# Side-chain edits in a minibinder against a Caulobacterales barstar domain protein

A tryptophan on a helix of the target lay beside a patch of leucines, with arginines at the margins of the site. The target was a barstar (barnase inhibitor) domain-containing protein from Caulobacterales, possibly a single domain of it, and the binder was a 66-residue minibinder. All structures and binding effects described here were computed, and none was measured.

Target sequence: MFTTDDDKLRADWELLAHGAVTLFWRKRLFDDAKEALRALDYRLVEVLCTTSDQFTADVGFGLNWLGQFGYEPWTGNLDALNDGLRDPPFGPTGCLALCLEGFHQLIAENPTLANGVLDVIEYQSRNQLLIGRRLLALVQTNDGSFHAAALGARGATWNQAEWLNSSRILKPT

Starting binder sequence: RLHLPVDGVKSREDGHKAFLAMVMYANEVGSDRLVDIAQELSNVLAEPNPDLDKVIALMKEFEAAQ

Binder helix 1 made most of the starting interface. Its F19, L20, V23 and M24 together covered target W13, L16, A17, L129 and L130, while its R12, H16 and N27 hydrogen-bonded to the target backbone. Binder helix 2 lay against target R126 and L130. Each design was made from, and compared with, the best one so far, called the working design.

## The patch around target L129 and L130

As long as Y25I+A38L was included, the binder was predicted to fall far short of the starting design. Binder Y25, in helix 1, had only grazed target M1 and T3, and A38, in helix 2, had grazed target L130. The variant could not be placed reliably on the target, which such light contacts did not explain. Both edits were dropped.

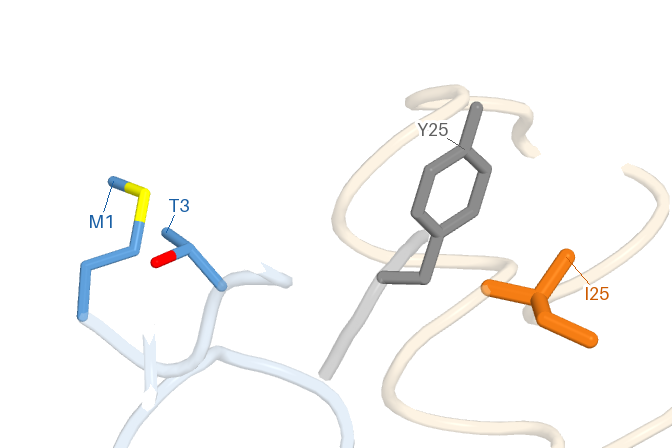
Y25I is shown near target M1 and T3, with the old side chain in gray, the new one in orange and target residues in blue. Dashes in these pictures mark polar contacts in a single prediction; only those that persist from model to model count as bonds in the text.

V23A+V35L seemed to enhance predicted affinity, and the pair entered the working design. In helix 1, alanine 23 kept the valine's contact with target L129 but gave up L130, against which position 35 of helix 2 still rested. Binder F19 gained contact with target R126, M24 reached target R134, and N27 added a hydrogen bond to the backbone of target G132. The smaller residue may have let helix 1 settle closer, although neither edit was tested alone.

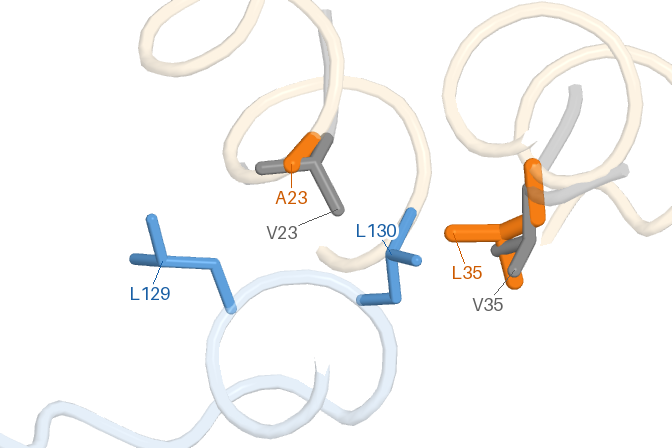
V23A+V35L is shown with target L129 and L130.

The likely effect of F19L, as modelled, was much weaker binding, so phenylalanine stayed. Its ring had reached from helix 1 across target R126, L129 and L130, whereas the leucine variant had no dependable binding mode. Hydrophobicity alone was apparently insufficient, and the broad aromatic face may have been needed to span these residues.

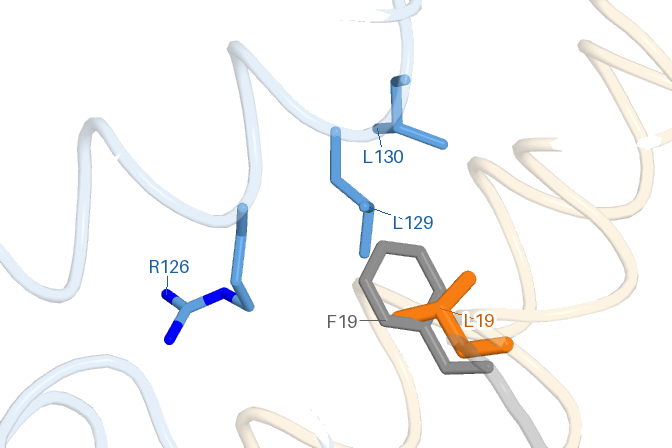
F19L is shown with target R126, L129 and L130.

## The edge formed by target R126 and R154

With H16E+K17R+S31D included, the binder was expected to outbind the working design, and all three edits were carried forward. In helix 1, H16 had hydrogen-bonded to the backbone of target L16 and touched target A17, G19 and R126. Glutamate instead formed salt bridges with target R126 and R154. Binder R17 kept the lysine's contact with target A17 and added a salt bridge to target E14, while loop position 31 made no lasting contact in either form. Charge pairing plausibly drove the gain, but packing also shifted, with binder M24 moving from target D7 and W13 to L129 and G132.

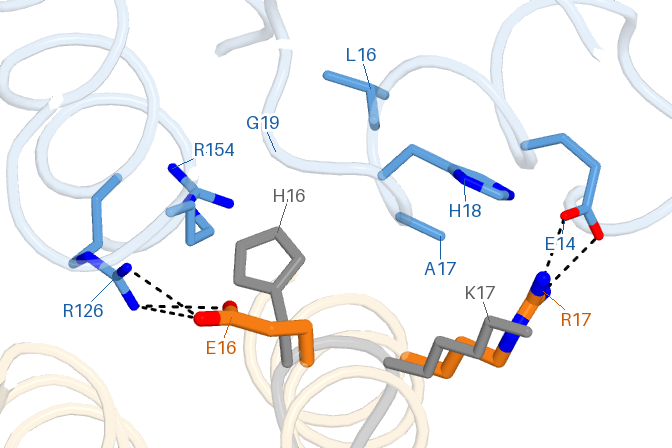
H16E+K17R is shown with target E14, L16, A17, R126 and R154.

R1Y+E13R+E16K appeared to diminish computed affinity and was not kept. Binder K16 hydrogen-bonded to the backbone of target R154, but the glutamate's salt bridges were gone. Binder position 13, also in helix 1, exchanged a hydrogen bond to target H18 for simple packing, and the terminal residue lost a faint contact with target M1. Added positive charge near the target arginines was a reasonable, though unisolated, cause.

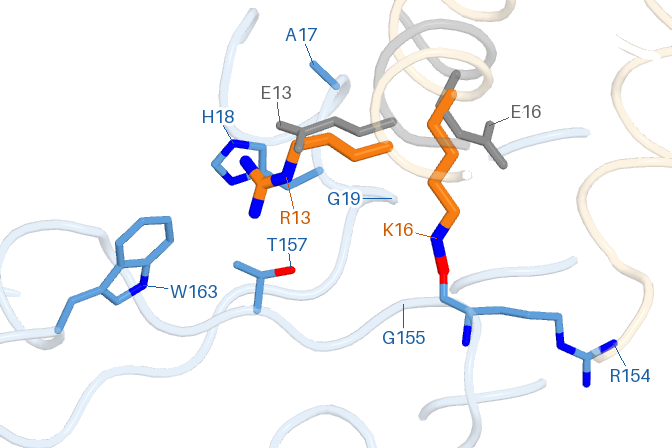
E13R+E16K is shown with target A17, H18, G19 and R154.

## The surface around target W13

The predicted effect of A21R+S42A was that binding became far weaker, and the pair was discarded. In helix 1, arginine 21 lay against target W13 as alanine had, and position 42 of helix 2 only brushed target R126 and L130 before and after. Elsewhere, binder L2 lost target T4, and M24 lost target L129 and G132. The edited residues' own contacts did not account for so large a decline.

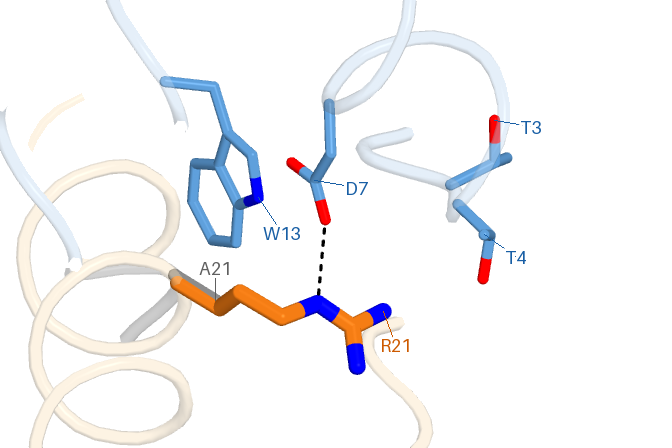
A21R is shown with target T3, T4, D7 and W13.

As long as it carried M24F, the binder was predicted to underperform the working design by a wide margin. Methionine, in helix 1, had rested on target L129 and G132, and phenylalanine met target W13, L129 and R134. These contacts showed no obvious defect, though a rigid ring may have fitted less well than a flexible chain. Methionine was retained.

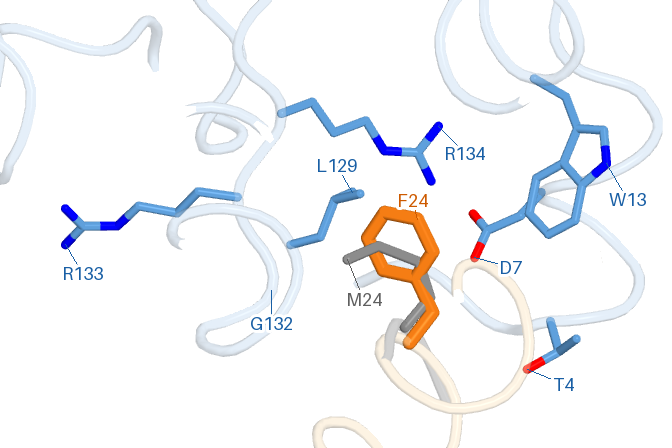
M24F is shown with target W13, L129, G132 and R134.

L20D seemed to cut modelled affinity sharply and was rejected. Binder L20 had sat in the middle of the helix 1 face, among target W13, L16, A17 and L129, and with aspartate no trustworthy complex emerged. Burying a carboxylate there would probably have cost its hydration without supplying a charged partner.

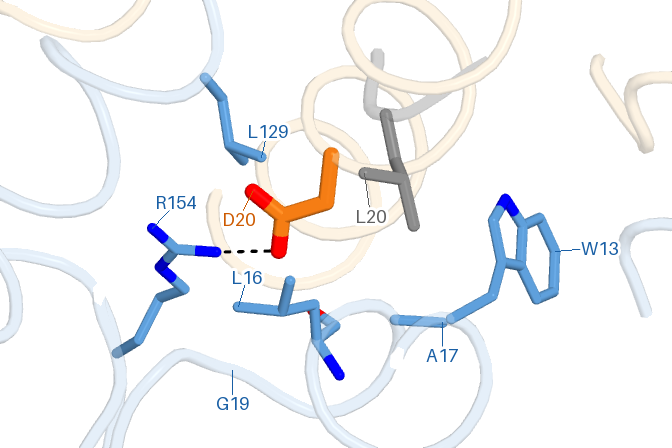
L20D is shown with target W13, L16, A17 and L129.

The expected effect of R1I+M24Q+N27T was much weaker binding, and none of the edits was kept. Binder Q24 left target L129 and G132 for F2 and D7, and hydrogen-bonded to target R134. Further along helix 1, T27 touched target L130, I131 and G132 but lacked the asparagine's hydrogen bonds to the backbone of target L129 and L130. Binder I1 made no stable contact. The lost backbone bonds and the greater polarity at position 24 could each have contributed.

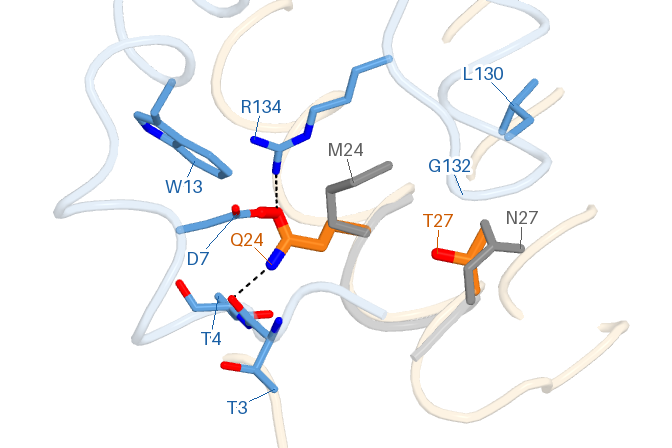
M24Q+N27T is shown with target D7, W13, L130, G132 and R134.

With M24R+A46Y present, the binder was computed to trail far behind the working design, which therefore stood. Binder R24 gave up target L129 and G132, touched target F2 and formed a salt bridge with target D7, but also approached the like charge of target R134. In helix 2, Y46 leaned on target R126 and G152, where alanine had scarcely reached the target. Repulsion may have offset the salt bridge, although the tyrosine's share could not be separated.

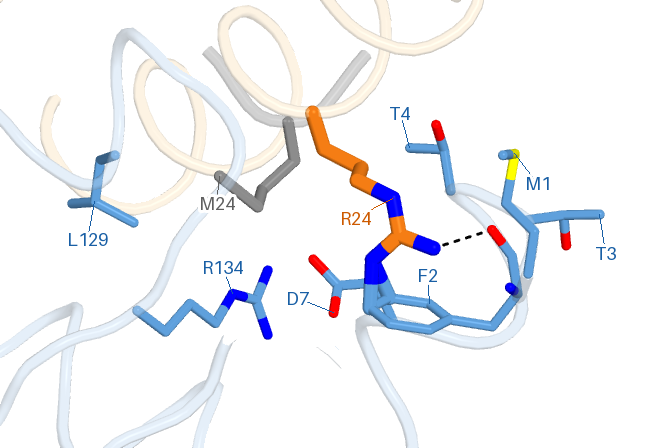
M24R is shown with target F2, D7, L129 and R134.

## From the target's G152–R154 loop to the central leucines

E16Y seemed to raise predicted affinity and joined the working design. Tyrosine replaced the salt bridges to target R126 and R154 with packing across target G19, R126, A153 and R154. Binder R12 moved clear of the like charge of target R126 and hydrogen-bonded to the backbone of target G152, while binder R17 lost its salt bridge. This single edit showed that position 16 did not need a negative charge. An aromatic ring lying along the arginines probably covered this edge more fully.

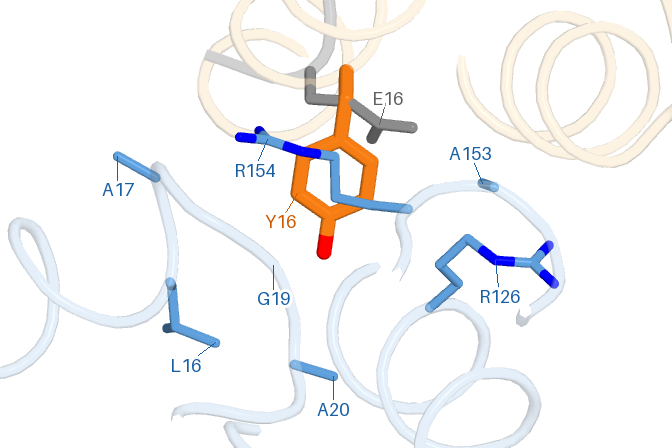
E16Y is shown with target G19, R126, A153 and R154.

The modelled effect of F19W+L20Y+N27F was that binding grew far weaker, and the design was set aside. Binder F19 and L20 had covered the target's central leucines, and N27 had hydrogen-bonded to the backbone of target L129, L130 and G132. The variant found no convincing placement. Three larger rings may have overcrowded the helix 1 face, and a phenylalanine side chain could not replace the amide's hydrogen bonds.

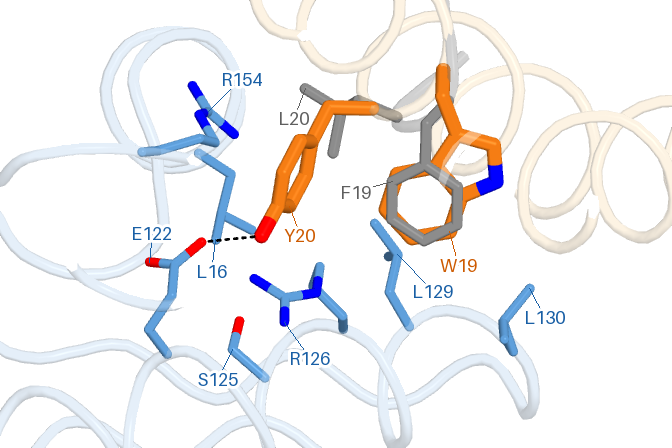
F19W+L20Y is shown with target L16, R126, L129 and L130.

As long as R12L was included, the binder was expected to bind far less well than the working design, so arginine remained. From the early part of helix 1, R12 had hydrogen-bonded to the backbone of target G152 and lain against target A153. Leucine held no persistent contact, and binder Y16 lost target G19 and R126. The arginine's reach and hydrogen-bond donors appeared to secure this end of the interface.

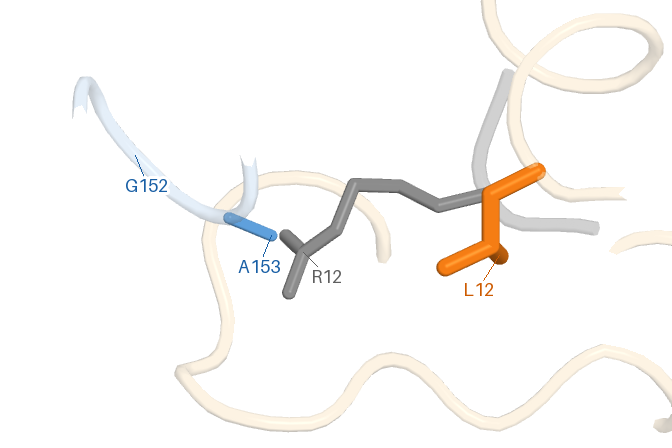
R12L is shown with target G152 and A153.

## The later turns of binder helix 1 and their neighbours

M24L appeared to lower computed affinity and was not adopted. Leucine touched target W13 and R134, just as methionine did at this stage, so the local contacts did not explain the loss. Further away, binder R12 moved its hydrogen bond from the backbone of target G152 to that of A153, and binder Y16 lost target G19. The branched side chain may have altered how the helix was seated.

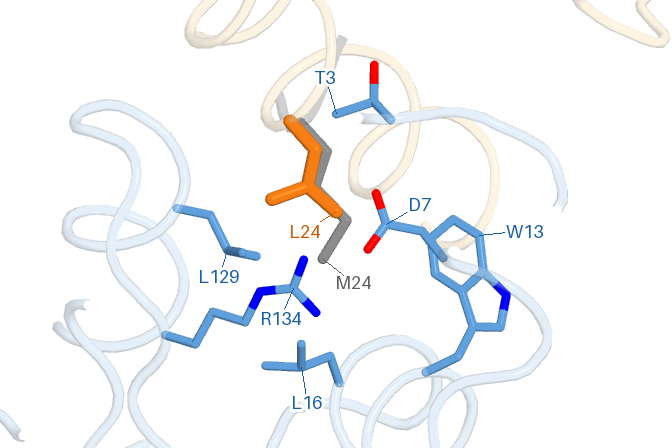
M24L is shown with target D7, W13, L129 and R134.

The likely effect of A23E+E28R was much weaker predicted binding, and both edits were dropped. Binder A23 had rested on target L129, and E28 on target T3. The variant docked differently, with E23 just skimming target R43 and L44 and R28 lacking a consistent partner. A charged residue in the tight space against target L129 may have displaced the binder, though neither edit was examined alone.

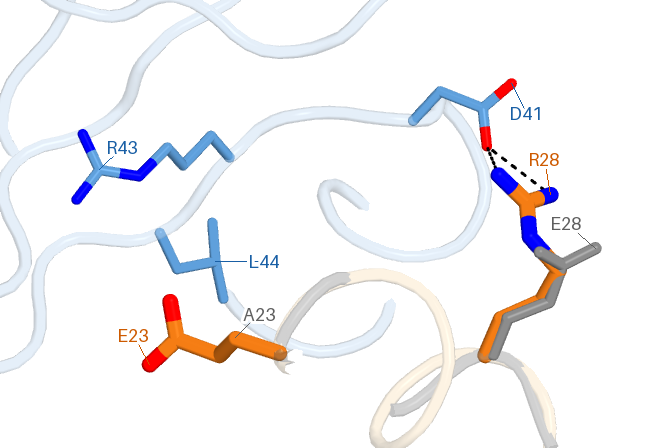
A23E+E28R is shown near target D41, R43 and L44, with the old binder laid onto the new pose.

With Y16H+A21S+L35V included, the binder was predicted to fall far below the working design, which was left unchanged. Binder Y16 had covered target G19, R126, A153 and R154, whereas A21 and L35 had only lightly met target W13 and L130, respectively. No reliable complex was obtained. Loss of the tyrosine's packing was a plausible cause, but the other edits could have contributed.

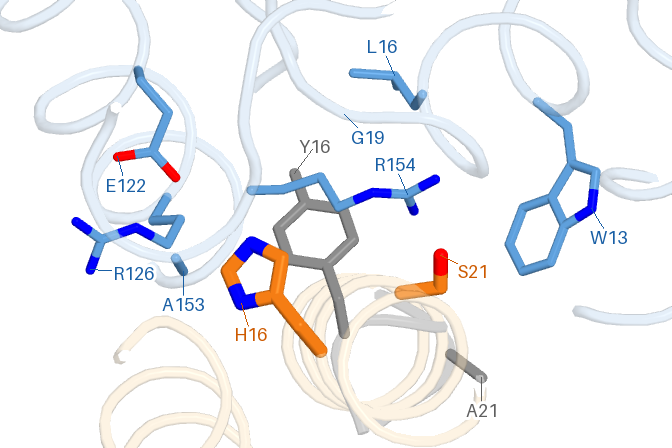
Y16H+A21S is shown near target W13, G19, R126 and R154, with the variant laid onto the earlier design's pose.

## The interface as a whole

The best design overall was the one produced by E16Y, which differed from the start by H16Y+K17R+V23A+S31D+V35L. It was predicted to bind far better than the starting design, and its interface was modelled with confidence.

Final binder sequence: RLHLPVDGVKSREDGYRAFLAMAMYANEVGDDRLLDIAQELSNVLAEPNPDLDKVIALMKEFEAAQ

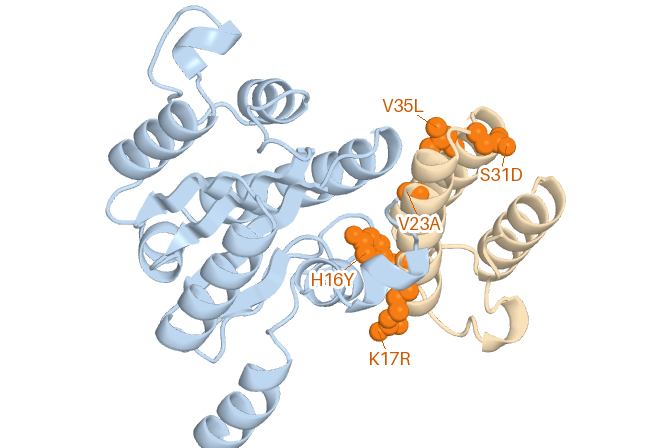
The final complex is shown with the target in pale blue, the binder in pale orange and the side chains that differ from the start as orange spheres.

The predictions favored a binder whose helix 1 had a closely fitted nonpolar centre. This comprised phenylalanine at 19 across target R126, L129 and L130, leucine at 20 against target W13 and its neighbours, and flexible methionine at 24. Alanine at 23 was favored together with leucine at 35. Hydrogen bonds to the target backbone, from binder R12 and N27, held the two ends. At binder position 16, tyrosine packing against the target arginines was preferred even to a salt-bridging glutamate. Helix 2 lent support through Q39, S42, L45 and A46, while the separate value of binder R17 and D31 remained unknown.

Among single edits, the predictions disfavored leucine in place of R12 or F19, a negative charge at 20, and an aromatic or branched replacement for M24. Combined edits argued, less directly, for avoiding positive charge at 13 and 16, glutamate at 23, polar residues at 24, larger rings at 19 and 20, and loss of the amide at 27.